# A helical minibinder on the strands of a DUF3168 protein

An exposed face of β-strands poses an awkward problem in recognition: a partner must cover its nonpolar side chains without stranding the charged groups among them. The site considered here, on a DUF3168 domain-containing protein from Sphingomonadaceae, mixed phenylalanine, leucine and alanine with several carboxylates and arginines. All structures and outcomes below were computed, and none was measured.

Target sequence: MLDPILPVRRKLIAALKGDAPLVAIVGARIYPAKEPDPVTWPFMRLDGASSSPFRADGGAGGEVTGLIHCFVKGGGSILDPEATCATINSHVVRIIEAMDAVALTGDTDLAVHARLSQVIPDPAEADAFHGVVRYEALAL

Starting binder, 76 residues: MTEWEREFLERLAMFLKLLERRFPRNFRRFQERNRENGRPPDPPESLGDFKARSSREMGDALSAFLESQIARKEAQ

Computed backbone of the complex, before any changes:
């Protein structure tokens, strides 16, 4: 199998965009790379994926790690952006943990696990928060 | 048990689950290929030959995964 970063990213995006509770908060604003400028808040972005292959004569596979971000600021209907980030992270973890041993692409399967969930204040925007979920995946 | 060991066992469980999915998929492909190639003079792969090849491929994949985990531990 070729480098699994892109297939894994596509699979994660499809899973996130297919989840009604999550889409109710962020809409279709889930970006596989840098968000548009200007961007409508709240939104999500995948970021920082890296891969470590394992090589064998009878097969190839890979380990992928990366981040899933969400960005929320107060205003309009959002009274508590920190809590909203926590809610988005909770949906992301649920979605990832439900992807236990699924088809990825071709003859490759995916197993993925959430490793970390954090919410931090945004350093540049008043009343704004970032949610971060770190995931670890195996493709074989 | 250390944090690394606990996380390794989780990754190993994930990996073994992926290996378990490979055999039915490989067997289905073996059946399809033999259906397509079963005409004389091109004999199909025997079930015994398929089992030997499949076992070798899965063992190689496991060995490669374990080597990657050793490398990961040495890098921390």
């Amino acid at each position: 199998m070729l480098d699994p970063i892109l297939p894994v990213r596509r699979k994660l995006i499809a899973a996130l965009k297919g989840d009604a509770p999550l889409v109710a908060i962020v809409g279709a604003r889930i970006y596989p790379a840098k968000e548009p400028d200007p961007v409508t808040w709240p939104f999500m972005r995948l970021d920082g994926a890296s891969s470590s292959p394992f090589r064998a004569d009878g097969g190839a596979g890979g380990e992928v790690t990366g981040l899933i971000h969400c960005f929320v600021k107060g205003g309009g209907s959002i009274l508590d952006p920190e809590a909203t980030c926590a809610t988005i992270n909770s949906h992301v973890v649920r979605i990832i943990e439900a992807m236990d041993a699924v088809a990825l692409t071709g003859d490759t399967d995916l197993a993925v696990h959430a490793r970390l969930s954090q919410v931090i204040p945004d350093p540049a925007e008043a009343d704004a928060f970032h949610g971060v979920v770190r995931y670890e995946a195996l493709a074989l | 048990m250390t944090e690394w060991e606990r996380e390794f066992l989780e990754r190993l469980a994930m990996f073994l689950k992926l290996l378990e999915r490979r055999f039915p998929r490989n067997f289905r492909r073996f059946q399809e290929r033999n259906r397509e190639n079963g005409r004389p003079p091109d004999p199909p792969e025997s079930l015994g030959d398929f089992k030997a090849r499949s076992s070798r491929e899965m063992g190689d994949a496991l060995s490669a995964f374990l080597e990657s985990q050793i490398a990961r531990k040495e890098a921390q």

The binder met the site with two helices. The first crossed the target's Ala111, Leu138 and Leu140 and extended toward Asp107 and Asp109, while the second lay by the target's Phe54, Ala56 and Glu63. Each candidate was built on the running best, initially the starting binder.

## The surface around the target's Leu140

The first candidate, with isoleucine in place of Ser46 and leucine in place of Ala61, was set against the running best, and its predicted binding was about the same. Binder position 46, in a loop, made no lasting contact either way. Ala61 had only grazed the target's Ala56, whereas leucine reached Gly59, Ala60 and Leu140. Meanwhile the binder's Arg22 and Arg25 lost contacts, and neither replacement was kept.

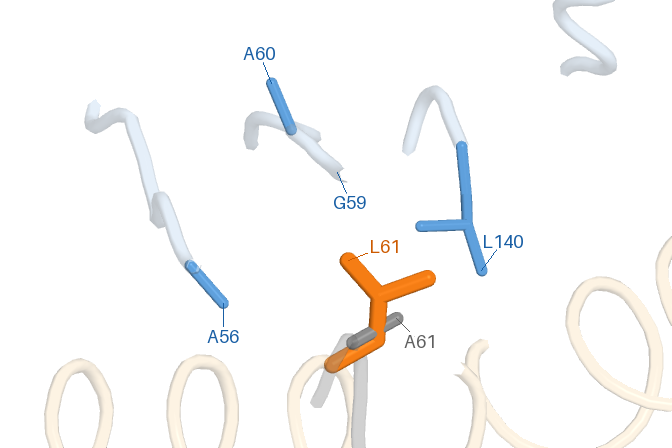
Leucine in place of Ala61 near the target's Ala56, Gly59, Ala60 and Leu140, with the old side chain gray, the new one orange and target residues blue. The close-ups each come from a single predicted structure, whose polar contacts are dashed; a bond that most other predictions lack is treated as absent in the text.

Leucine in place of both Phe15 and Lys17 yielded a binder predicted to grip the target far less firmly. Phe15 had rested against the target's Phe54 and Leu140, and Lys17 had formed a salt bridge with its Asp100. The candidate could not be placed reliably. Either the lost ring or the lost charge might have been responsible.

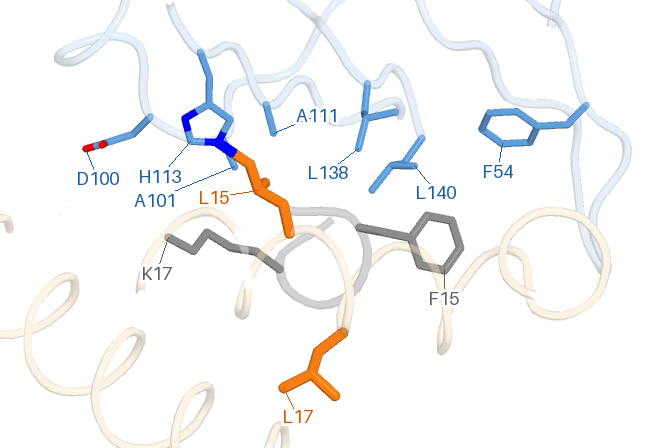
Leucines in place of Phe15 and Lys17, with target residues including Phe54, Asp100 and Leu140.

When leucine in place of Phe15 was introduced with methionine in place of Leu19, the modelled complex was weaker. Both original residues had touched the target's Leu140, and again no dependable arrangement emerged. The recurrence suggested that leucine covered this surface less well than an aromatic ring, although that replacement was never tested alone.

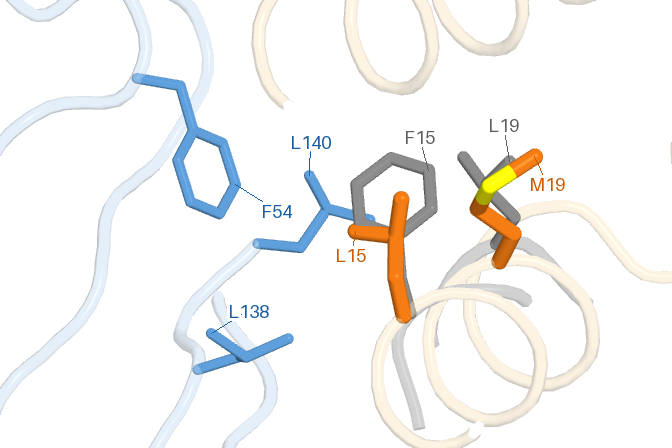
Leucine in place of Phe15 and methionine in place of Leu19, beside the target's Phe54, Leu138 and Leu140.

With asparagine in place of Leu19 and glutamate in place of Arg29, the predicted association seemed to hold. Asparagine still lay against the target's Leu140, and the binder's Phe15 gained contact with Leu138. Glutamate gave up the salt bridge to the target's Asp107. Neither original side chain appeared indispensable in this pairing, but the running best stood.

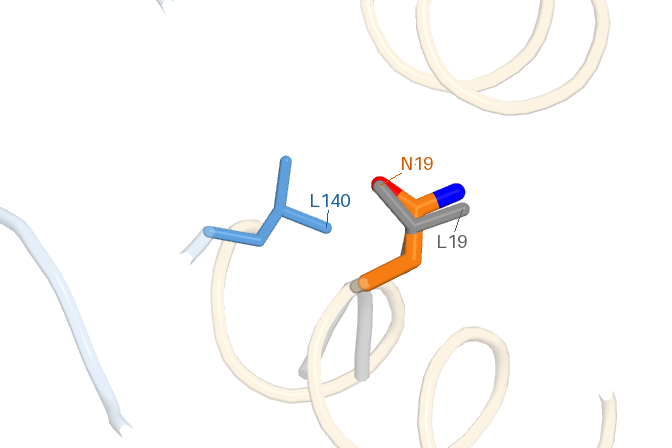
Asparagine in place of Leu19, next to the target's Leu140.

## The binder's periphery and the edge of its second helix

The candidate with only isoleucine in place of Ser46 showed a loss in predicted affinity. The serine had no persistent target contact and the new complex was too uncertain to interpret, so contacts offered no explanation. The comparison did suggest that Leu61 had offset a penalty in the first candidate.

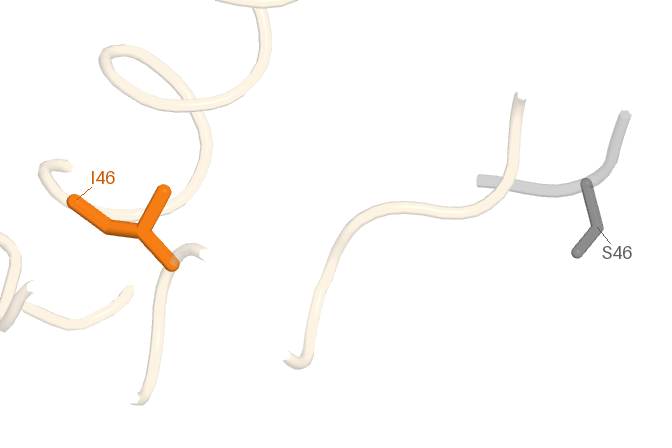
Isoleucine in place of Ser46, laid onto the earlier design's pose, with no target residue near enough to draw.

For glutamate in place of Pro24, the computed binding verdict was favorable. Neither residue engaged the target, but the binder's Arg22 gained a hydrogen bond to the backbone of the target's Leu140. Proline lacks the amide hydrogen that helices use, so its removal may have steadied the first helix. This candidate became the running best.

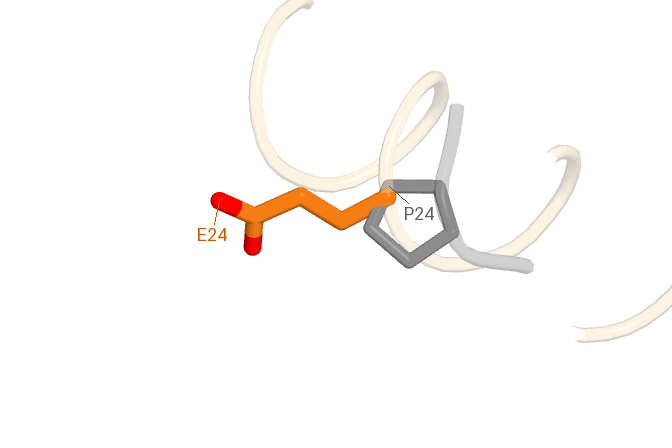
Glutamate in place of Pro24, with no target residue close enough to be shown.

A candidate with alanine in place of Pro40 and leucine in place of Ala61 was compared with that design, and its predicted binding was superior. Loop position 40 remained out of contact. Where Ala61 had made no steady contact, leucine settled against the target's Ala56, Gly59 and Leu140, and the binder's Phe15 reached Leu138, although Arg22 lost its new hydrogen bond. Small target residues plausibly left room for a larger nonpolar partner, but the two replacements were not separated. Both joined Glu24 in the running best.

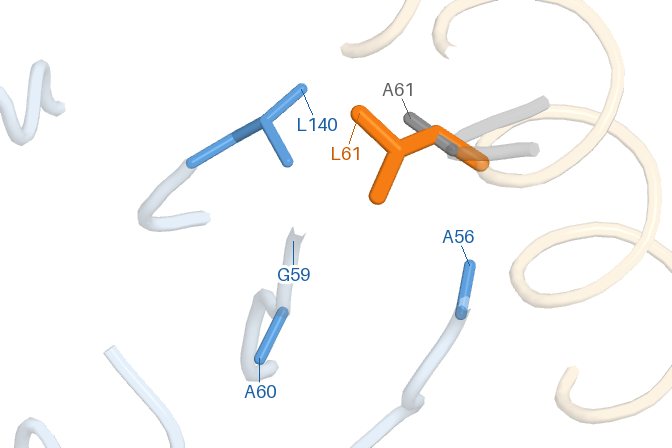
Leucine in place of Ala61, facing the target's Ala56, Gly59, Ala60 and Leu140.

## The nonpolar center and its borders

Glycine in place of both Met14 and Gln69 gave a binder expected to hold the target far less firmly. Met14 had spread across the target's Ala111, Val112, His113 and Leu138, whereas glycine merely brushed Leu138. Gln69's hydrogen bond to the target's Glu63 also vanished. Both losses could have mattered, as could glycine's tendency to loosen helices.

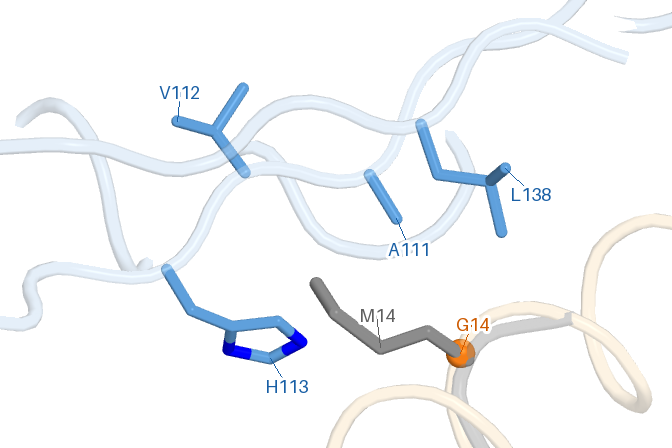
Glycine in place of Met14, opposite the target's Ala111, Val112, His113 and Leu138.

When glutamine in place of Arg29 and methionine in place of Phe65 were introduced, the predicted complex was much weaker. The salt bridge from binder position 29 to the target's Asp107 became a hydrogen bond, and methionine scarcely reached the target's Phe54, against which the ring had rested. Since reversing the charge at position 29 had been tolerated in an earlier pairing, suspicion fell more on the lost ring.

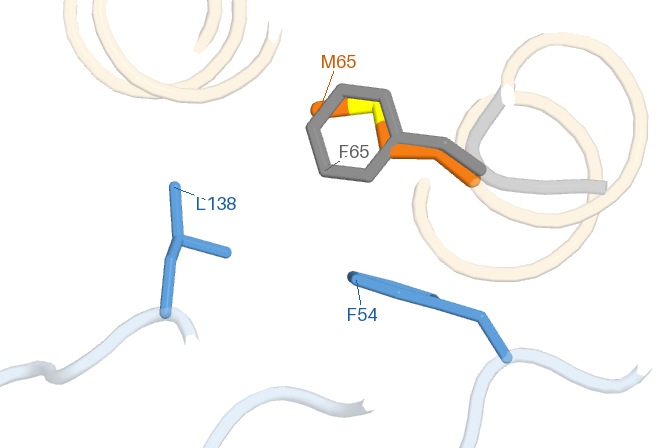
Methionine in place of Phe65, near the target's Phe54 and Leu138.

With lysine in place of Met14, the modelled association seemed to deteriorate. Lysine formed a salt bridge with the target's Asp100 and still touched Ala111 and His113, but it abandoned Val112 and Leu138. An added ion pair apparently did not repay the loss of nonpolar coverage.

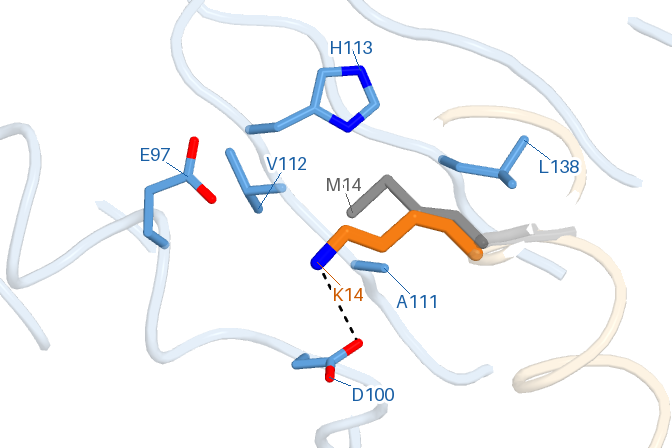
Lysine in place of Met14, with target residues including Asp100, Ala111, His113 and Leu138.

The candidate with isoleucine in place of Arg22 and asparagine in place of Leu61 showed a large loss in predicted affinity. Arg22, by then hydrogen-bonded to the backbone of the target's Gly58, gave way to a nonpolar contact with Leu140. Asparagine kept the target's Ala56 but lost Gly59 and Leu140, and the binder's Phe15, Leu18 and Leu19 each shed contact. The nonpolar cluster seemed to have loosened, through either replacement or both.

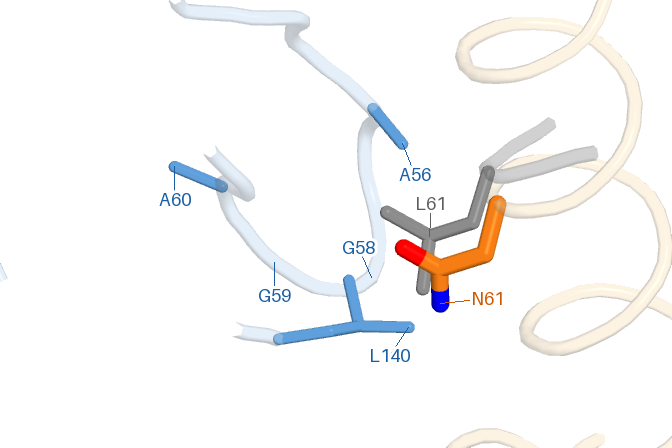
Asparagine in place of Leu61, near the target's Ala56, Gly58, Gly59, Ala60 and Leu140.

## The target's carboxylates and their neighbors

For valine in place of Leu18 and tyrosine in place of Arg25, the computed verdict was strongly unfavorable. Leu18 had nestled among the target's Ala101, Asp109, Leu110, Ala111, Leu138 and Leu140. Arg25 had paired with the target's Asp107 and Asp109 and hydrogen-bonded to the Asp107 backbone. No trustworthy pose remained. Valine is shorter and less suited to helices, and tyrosine carries no positive charge, so either could have contributed.

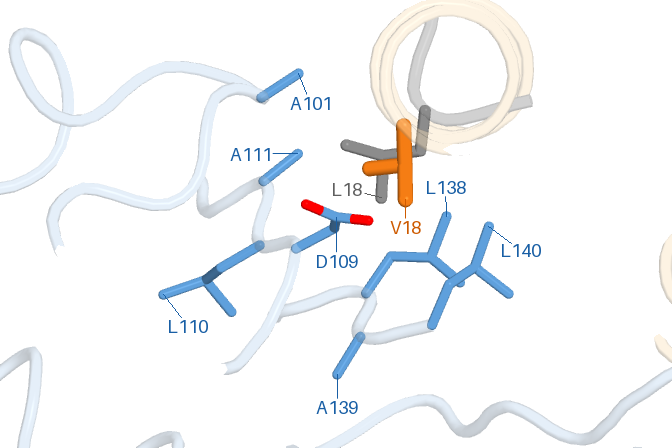
Valine in place of Leu18, amid target residues including Ala101, Leu110, Ala111, Leu138 and Leu140.

A candidate with lysine in place of Arg21 and alanine in place of Arg29 was set against the running best, and its predicted binding was inferior. Lysine reproduced arginine's salt bridge to the target's Asp109 and its hydrogen bond to the Ala101 backbone, while alanine lost the bridge to Asp107. Because that bridge had been lost earlier without evident cost, the contacts did not fully explain the decline.

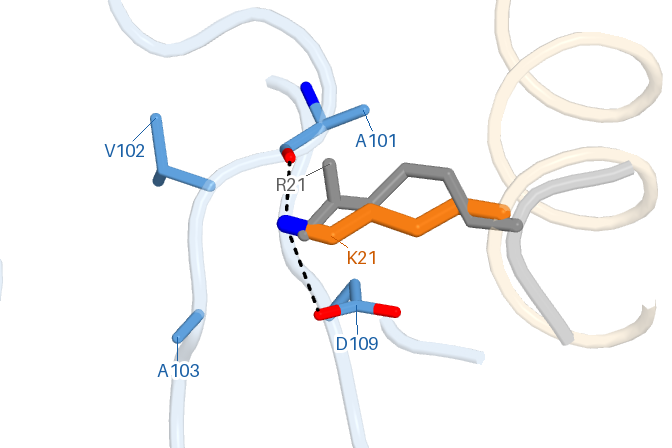
Lysine in place of Arg21, beside the target's Ala101, Val102, Ala103 and Asp109.

Alanine in place of Gln69 yielded a binder predicted to grip far less firmly. The hydrogen bond from Gln69 to the target's Glu63 disappeared. The binder's Ser68 took up that carboxylate instead, and Leu61 slipped off the target's Gly59. Alanine suits helices well, so the likelier cause was the missing amide, which may have helped to position the second helix.

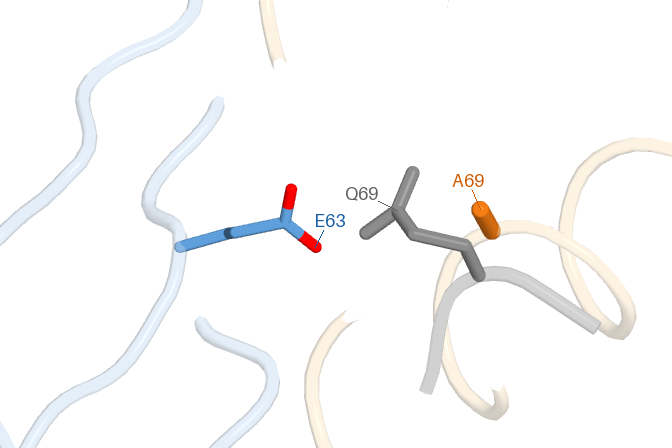
Alanine in place of Gln69, across from the target's Glu63.

## The patch from the target's Phe54 to Leu140

When proline was introduced in place of Leu19, the modelled complex was much weaker. Contact with the target's Leu140 was lost and the binder shifted, drawing its Phe15 off the target's Phe54 and Leu138, and its Leu18 off Ala101. Asparagine had been tolerated here, so distortion of the helix was a more plausible cause than the absence of leucine.

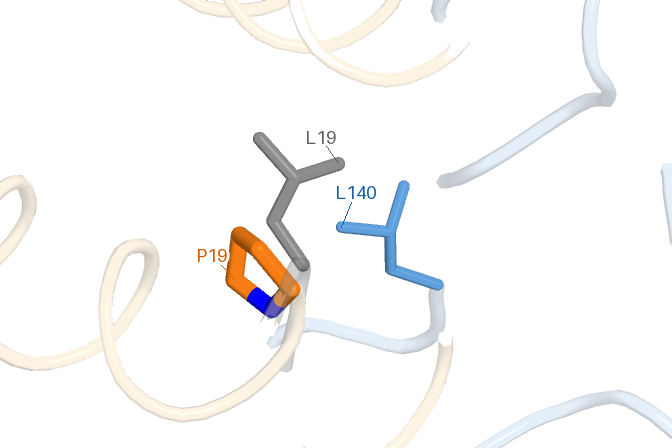
Proline in place of Leu19, near the target's Leu140.

With methionine in place of Phe65 as the sole replacement, the predicted association seemed to worsen. Methionine again made only glancing contact with the target's Phe54, suggesting that a flexible chain was a poor substitute for a ring against a ring. The decline was smaller than when Gln29 accompanied it, so position 29 had probably contributed there too.

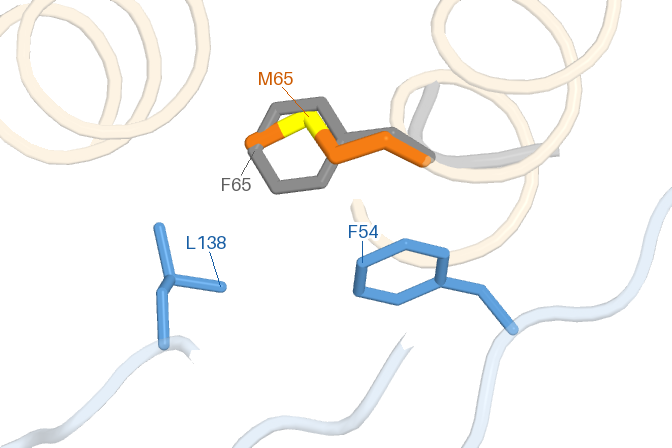
Methionine in place of Phe65, with the target's Phe54 and Leu138.

The candidate with serine in place of Leu61 showed a loss in computed affinity. Serine only skimmed the target's Ala56 and Gly59 and no longer reached Leu140, and the binder's Phe15 withdrew from Leu138. This single replacement supported the inference that Leu61 both covered target surface and braced its neighbor.

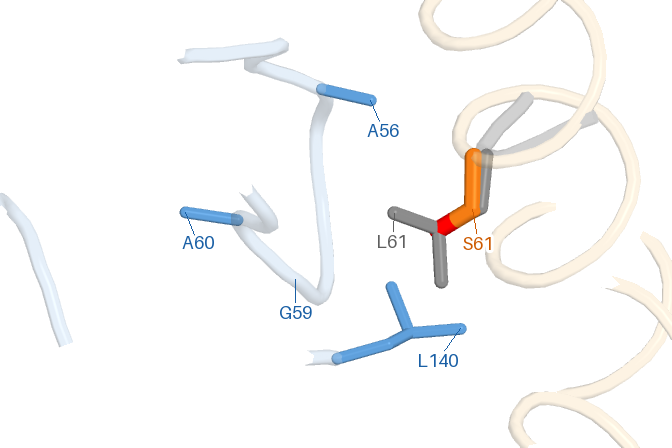
Serine in place of Leu61, by the target's Ala56, Gly59, Ala60 and Leu140.

## The interface as a whole

The best design overall carried glutamate in place of Pro24, alanine in place of Pro40 and leucine in place of Ala61. It was predicted to bind far better than the starting binder, with a confidently modelled interface.

Final binder sequence: MTEWEREFLERLAMFLKLLERRFERNFRRFQERNRENGRAPDPPESLGDFKARSSREMGDLLSAFLESQIARKEAQ

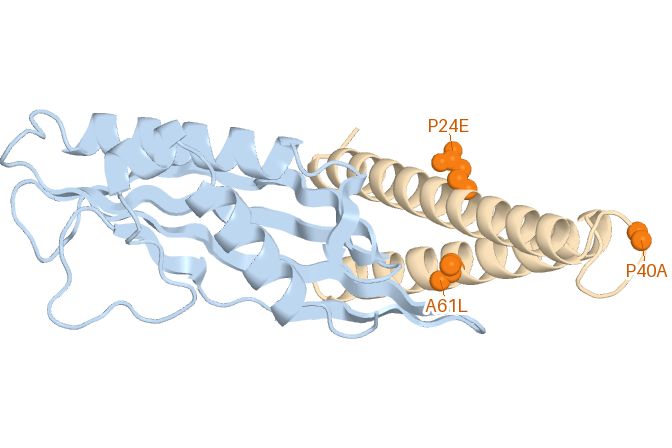
The whole final complex, with the target pale blue, the binder pale orange and the side chains that differ from the start as orange spheres.

The predictions favored continuous nonpolar coverage of the target's strands. On the binder, this meant methionine at position 14 over the target's Ala111 and Leu138, leucine at 61 by its Ala56, Gly59 and Leu140, and an aromatic ring at 65 against its Phe54. Phe15 and Leu18 lay centrally in the same cluster, although evidence for them came only from paired replacements.

Around that center, the predictions favored hydrogen-bond donors and positive charges facing the target's carboxylates. The clearest case was the binder's Gln69 at the target's Glu63. Less certain were the binder's Lys17 at Asp100, Arg21 and Arg25 at Asp109 and Asp107, and especially Arg29, whose results were mixed.

The computed outcomes argued against proline at binder positions 19 and 24, isoleucine at loop position 46, small or polar side chains at 61, and trading nonpolar coverage at 14 for an extra salt bridge.